Target, the DUF4304 domain-containing protein of Pseudomonas helleri: MTAISKIFGTVSKQLGFKGCGSTLFIEYESYFLTVNLQKSSHGEGFYINVAITYKQLLDSNTTELGSTTTYKKCLSTLPSHVDFRAENIPQAPYTQNDFDKLASHKDSNTIKDCLQKALEAVIDFTHKNHDRSTIRKLKEANIFPAIIMKSV

Starting binder: MSKEEMIKEAEEIMKEYKKAGGDAEYANLLFGRLIDAAASEDFFNEYMKLKHLKKIAEKLKKENQ

Co-folded model of the target and the binder:
Amino acid sequence: MTAISKIFGTVSKQLGFKGCGSTLFIEYESYFLTVNLQKSSHGEGFYINVAITYKQLLDSNTTELGSTTTYKKCLSTLPSHVDFRAENIPQAPYTQNDFDKLASHKDSNTIKDCLQKALEAVIDFTHKNHDRSTIRKLKEANIFPAIIMKSV
Amino acid sequence: MSKEEMIKEAEEIMKEYKKAGGDAEYANLLFGRLIDAAASEDFFNEYMKLKHLKKIAEKLKKENQ
């Protein structure tokens, strides 16, 4: 997974993600978008874990996930408000099977293209749909399998 | 502390959090991620997320009293 992890880090940073280690983030005006590449325990594939964390909820201290300032420093060790996998966004341009096959793929351009498509789709989805009521409605419509904290 | 001991502690925290009225689906997500990370460098990060739920559970218990 070293090659995929390196490409993931490079592509993520090219798309504006920041940070070090296994969890990278983009800070927007009202929320954080975080991504994490996780090796599958059941095969040779991987997951792209995605989370939305709302600044309003952090600053109101309603969930005890920390403040906006603390969250930036510790985001890899703090829970998030909305958690999902990249292949589970509506109309994802990839499937989990595509990710499962990447670990054995030798062509770095194919890996880069898959990861770039996935991360671009994640960025676009969250940009358009991050509003709390919108996220809940997508989950309730059964087209967005996500775990959403009750405070959302 | 060993990973086995950390997993046992996290399971008890998950139970305590649920008993205090916490979000069971969210607790199951975090515990599942911890188990999946057992052979990964992410294990400690996932463990710390579960440790955070203990603080929330303690707050929920006080609010219910």

Every structure and outcome here is a computed prediction, and no binding was measured.

## Design 1

Would the binder bind better or worse after Y26F+H52K?

Prediction: Worse. In the starting sequence, binder Y26 lies against target P79, I147 and M149 and hydrogen-bonds to the S80 backbone, while binder H52 touches target L78 and P79. Phenylalanine lacks the hydroxyl, and lysine puts a charge by a nonpolar patch. Either could matter, but the variant has no reliable pose to inspect.

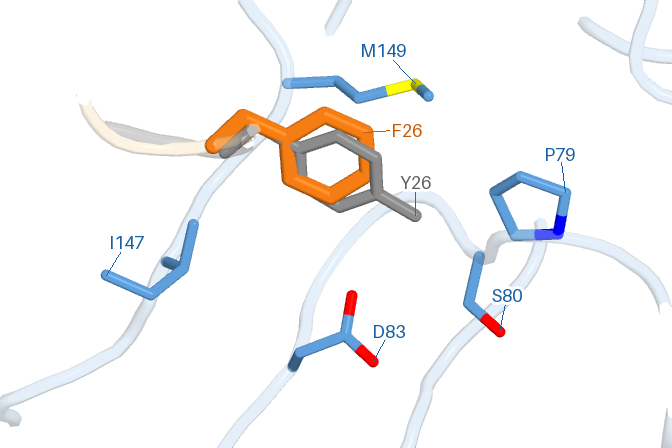
Y26F overlaid on the parent pose near target P79, S80 and I147, with the old side chain gray, the new one orange and target residues blue. Dashes in these pictures mark polar contacts in a single prediction; the text goes by what most predictions agree on, which may be fewer bonds.

## Design 2

Does E25Y+Y26F+R33H help or hurt binding?

Prediction: It hurts. Binder E25 and R33, both on helix 2, form salt bridges with target K139 and D83 in the parent sequence. Tyrosine and a mostly neutral histidine would probably give these up, although the variant's placement is uncertain.

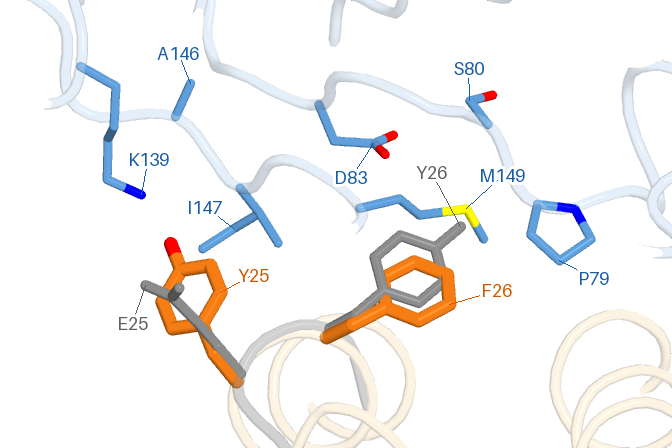
Y26F and E25Y overlaid on the parent pose near target S80, K139 and I147.

## Design 3

Make a call on R33Y+M48Y+H52T: keep, cut or indifferent?

Prediction: Cut; binding worsens. The charge binder R33 offers target D83 is removed. On helix 3, a bulky ring replaces M48 against target T77, and a short threonine replaces H52. With no dependable pose, their effects cannot be separated.

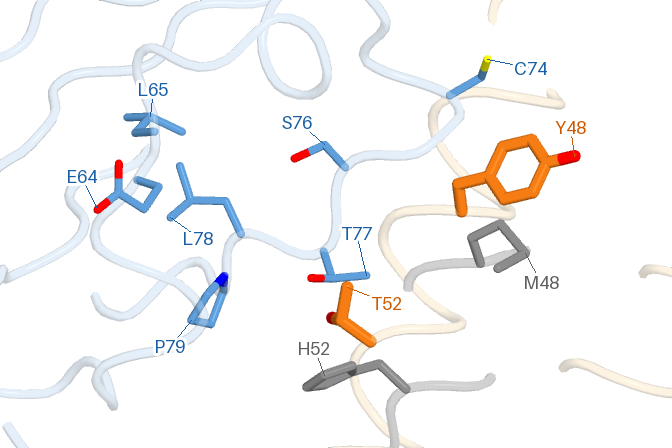
H52T and M48Y beside target T77, L78 and P79.

## Design 4

Is binding stronger or weaker with D42Q+K49M?

Prediction: Weaker. On helix 3, binder D42 hydrogen-bonds to target S22, and K49 rests against target T77 and L78. Glutamine may be too long for that bond, and methionine lacks lysine's amine, but the modelled complex is too uncertain to tell.

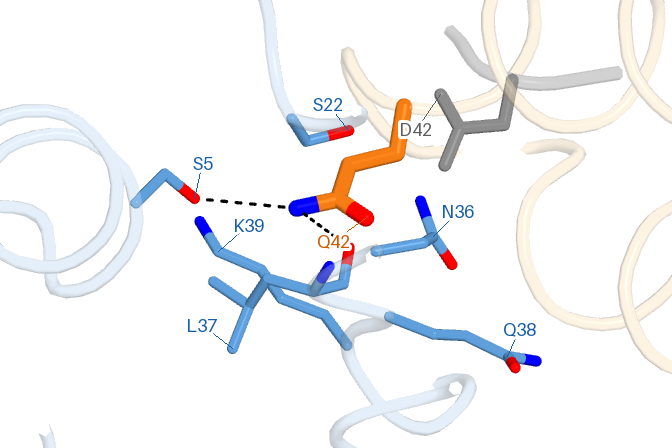
D42Q beside target S22, N36 and Q38.

## Design 5

Say whether E25L+R33K+D36V hurts or helps binding.

Prediction: It hurts. Nonpolar side chains cannot reproduce binder E25's salt bridge to target K139 or D36's side-chain hydrogen bonding near target S41. Lysine keeps R33's charge but has less reach. No clear binding arrangement emerges.

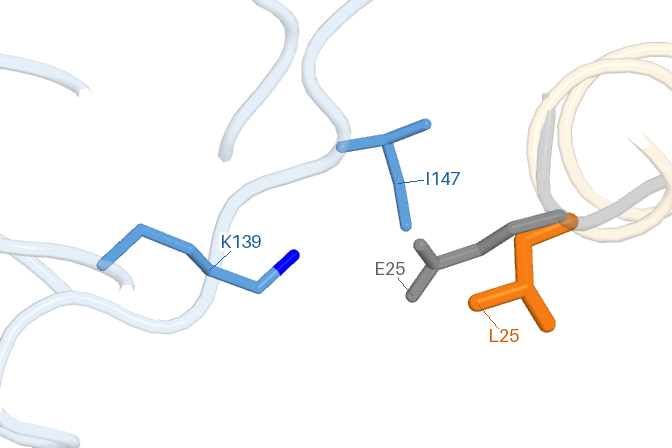
E25L overlaid on the parent pose near target K139 and I147.

## Design 6

Keep, cut or indifferent: what is your call on Y26H+K59Y?

Prediction: Cut; binding weakens. Binder K59 only grazes target N61, so the smaller, more polar ring at position 26 is the likelier cause, as it may suit target I147 and M149 poorly. This is an inference, with no trustworthy pose behind it.

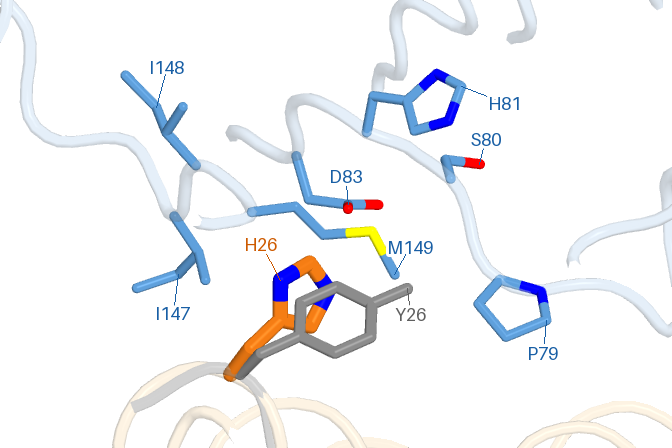
Y26H overlaid on the parent pose near target P79, I147 and M149.

## Design 7

Would D23L+H52I leave binding better or worse?

Prediction: Worse. Binder D23 sits in a loop against target K150, and leucine removes a potentially helpful negative charge. Isoleucine looks compatible with target L78 and P79 but is shaped differently from H52. The variant cannot be placed with confidence.

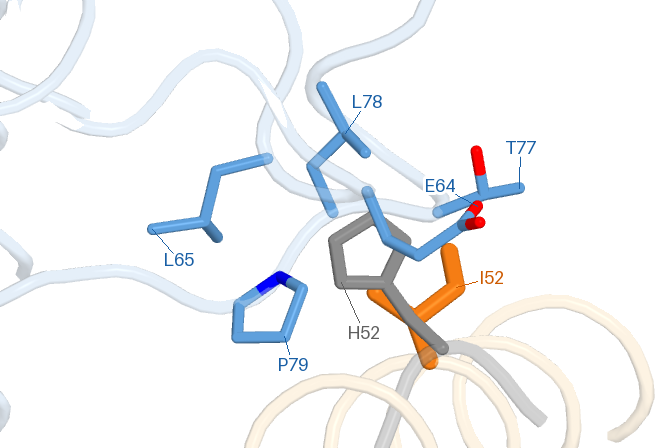
H52I beside target L78 and P79.

## Design 8

Is D23E+D36A+H52I a help or a hindrance to binding?

Prediction: A hindrance. Binder position 23 stays acidic this time, while alanine strips the carboxylate from D36, near target S41. The pose is again unresolved. Sharing H52I with design 7 makes that substitution suspect without isolating it.

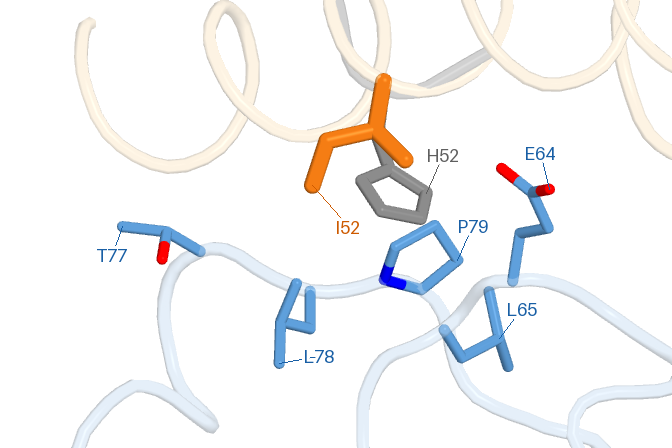
H52I overlaid on the parent pose near target L78 and P79.

## Design 9

What is your verdict on A37S+D42N+E46Y: keep, cut or indifferent?

Prediction: Keep; binding improves greatly. Binder E46 had no consistent partner, whereas Y46 reaches from helix 3 to hydrogen-bond with target N36. N42 preserves the bond to target S22, and loop residue S37 makes no lasting contact.

Elsewhere, binder D23 and K49 gain hydrogen bonds to the backbone of target K150 and L78, respectively. D23 also meets target M149, while binder N45 leaves target T77. Tyrosine's reach and the removal of acidic charges are both plausible contributors. This becomes the parent sequence.

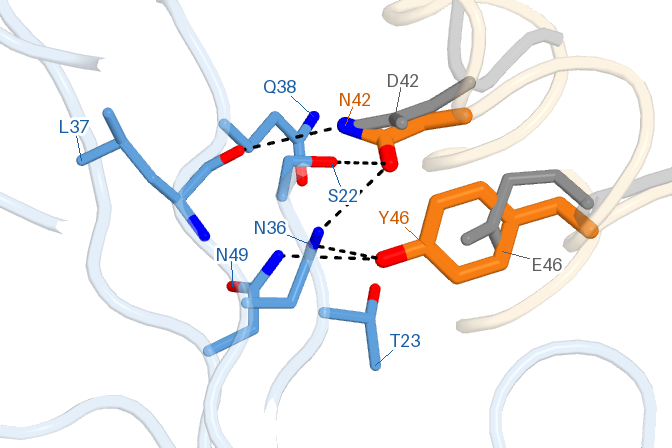
D42N and E46Y beside target S22, N36 and N49.

## Design 10

Does the binder bind better or worse with E41A+L53R?

Prediction: Much worse. Binder E41, on helix 3, hydrogen-bonds to target S22, which alanine's side chain cannot do. L53 only brushes target P79, but arginine adds bulk and charge there. No convincing pose remains to show which matters.

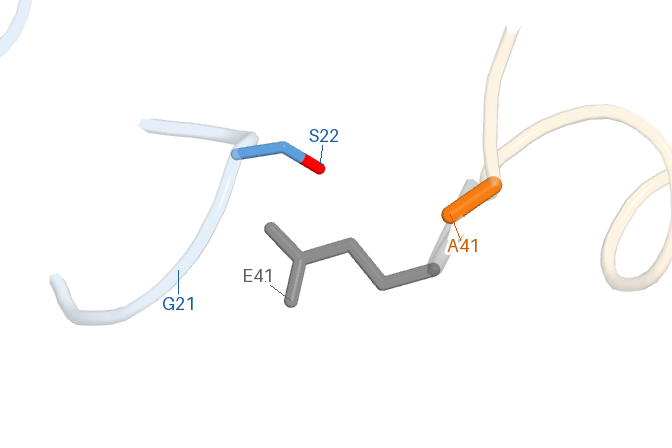
E41A beside target G21 and S22.

## Design 11

Will L29M+A38G hurt or help binding?

Prediction: It helps. On helix 2, binder M29 touches target D83 and I147, as leucine did, and loop position 38 has no stable contact before or after. The gains lie elsewhere: binder R33's backbone bonds to target Q38, I56 meets target T62, and K59 bonds to target N61. Added flexibility may let the binder settle, though the contacts give no direct explanation. Both substitutions join the parent sequence.

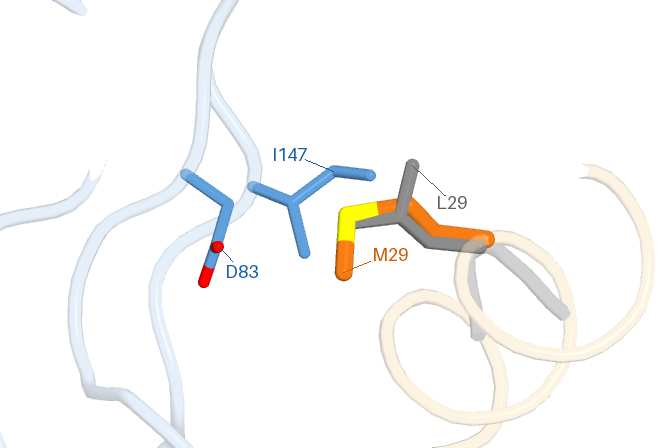
L29M beside target D83 and I147.

## Design 12

Give me a call on A24E+A39D: keep, cut or indifferent?

Prediction: Keep; binding improves. Neither alanine engaged the target consistently, and E24 on helix 2 does not either. In the loop, binder D39 now hydrogen-bonds to the backbone of target K39. Binder G38 adds a backbone-to-backbone bond with that same residue, and D36 touches and bonds to target Y47.

The binder's I56 and K59 lose their packing against target T62 and N61. A better-anchored loop may outweigh that loss, and this design becomes the parent sequence.

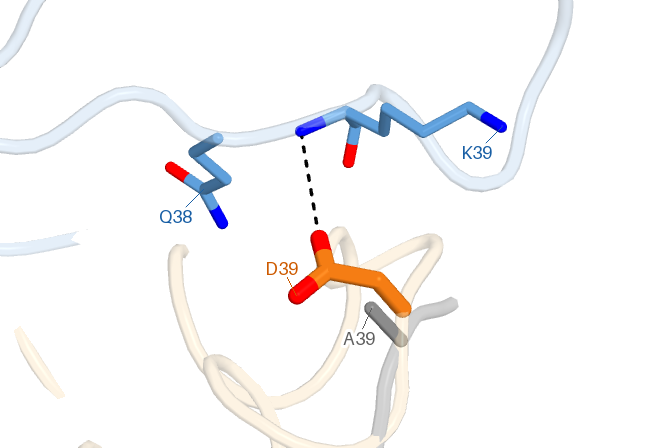
A39D beside target Q38 and K39.

## Design 13

After N42Q+N45Q, is binding better or worse?

Prediction: Far worse. Binder N42 hydrogen-bonds to target S22, N36 and the L37 backbone. The longer Q42 retains only the L37 bond, along with its contact with Q38. Binder Q45 stays against target S76 and gains bonds to S22 and T23.

However, binder D36, S37 and D39 lose contacts with target Y47, Q38 and K39, respectively. Longer amides may displace this whole stretch, so new bonds need not mean a better fit. The parent sequence stands.

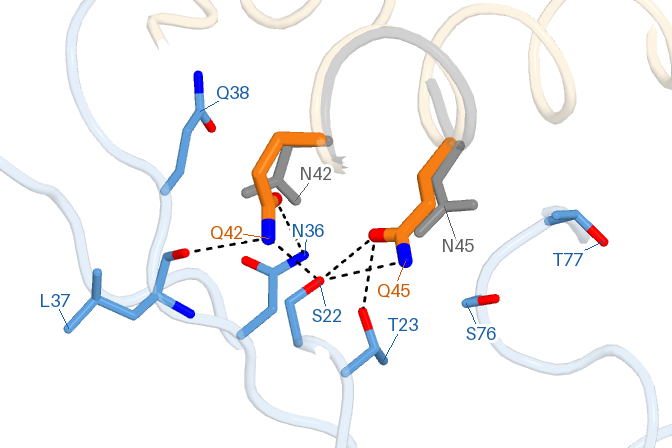
N42Q and N45Q beside target S22, T23, N36 and S76.

## Design 14

Say whether R33L+D39Q helps or hurts binding.

Prediction: It hurts badly. Leucine relieves binder R33's closeness to the like-charged target R85, but forfeits the salt bridge to D83. Glutamine may also disturb binder D39's bond to the target K39 backbone. The variant's pose is too doubtful to confirm this.

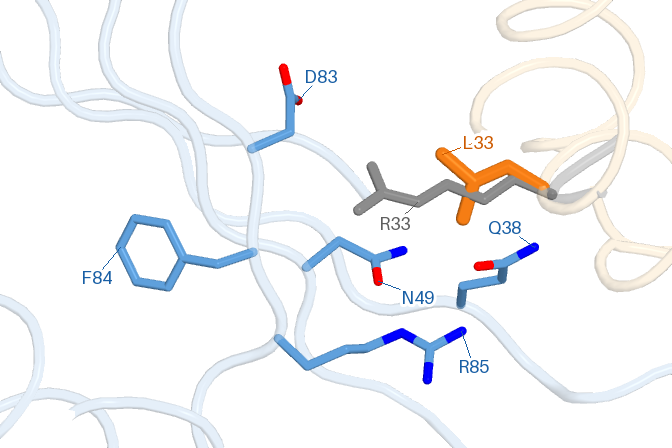
R33L overlaid on the parent pose near target N49, D83 and R85.

## Design 15

Should Y26I+M48Q be kept, cut or met with indifference?

Prediction: Cut; binding worsens sharply. Binder I26 still touches target I147 and M149 but loses P79 and the S80 backbone bond. Binder Q48 contacts target S76 instead of T77.

Although binder R33 gains contact with target Q38, E25's salt bridge to target K139 disappears, as do D36's bonds to target Y47 and the S41 backbone. Tyrosine's length and hydroxyl may help position helix 2, though M48Q could share the blame.

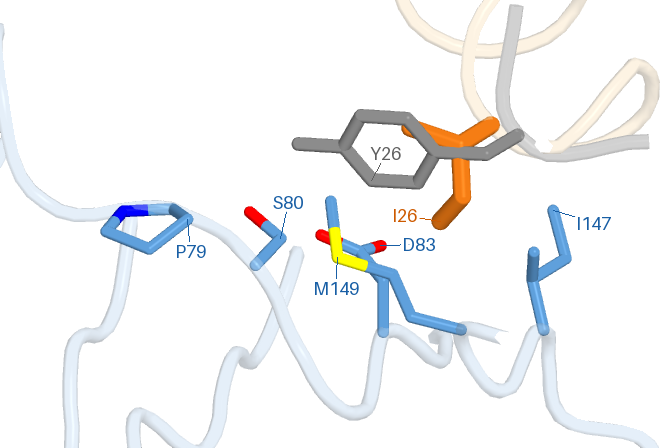
Y26I beside target P79, S80, I147 and M149.

## Design 16

Would the binder bind better or worse after E25W+N42V?

Prediction: Much worse. Tryptophan cannot replace binder E25's salt bridge to target K139, and valine lacks the amide that links N42 to target S22, N36 and L37. Either loss could explain why no credible pose is found.

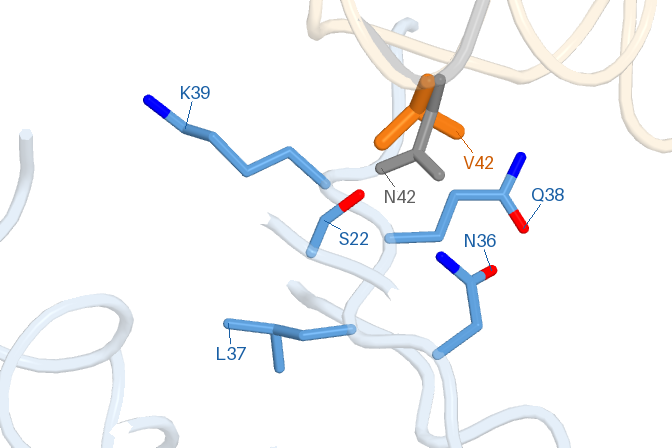
N42V overlaid on the parent pose near target S22, N36 and L37.

## What this target wants

Design 12 is the best overall, carrying A24E+L29M+A37S+A38G+A39D+D42N+E46Y. It has a confidently modelled interface and is predicted to bind far better than the starting binder.

Its sequence: MSKEEMIKEAEEIMKEYKKAGGDEEYANMLFGRLIDSGDSENFFNYYMKLKHLKKIAEKLKKENQ

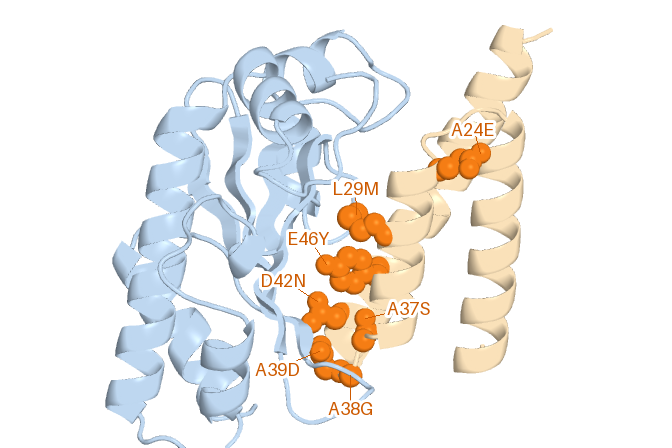
The whole final complex, with the target pale blue, the binder pale orange and side chains that differ from the start as orange spheres.

Substitutions always came in groups, so advice on single positions is inferred. On binder helix 2, the predictions favor an acid at 25 for target K139 and arginine at 33 for target D83. Between them, they favor tyrosine at 26, which covers target P79, I147 and M149 while bonding to the S80 backbone, and a flexible nonpolar residue at 29 against I147.

Around the following loop, they favor binder D36, S37, G38 and D39, small residues that hydrogen-bond to target Q38 through S41 and to Y47. On helix 3, they favor E41 for target S22, a short amide at 42 for S22, N36 and L37, and tyrosine at 46 for N36 and N49. Binder M48, K49 and H52 complete the interface along target L75 to P79.

The predictions argue against giving up either salt bridge, replacing binder Y26 or H52, lengthening position 42 to glutamine, or putting nonpolar side chains at 36, 41 or 42. Every improvement in the models involves recruiting or reshaping poorly engaged positions while preserving the established contacts at these sites.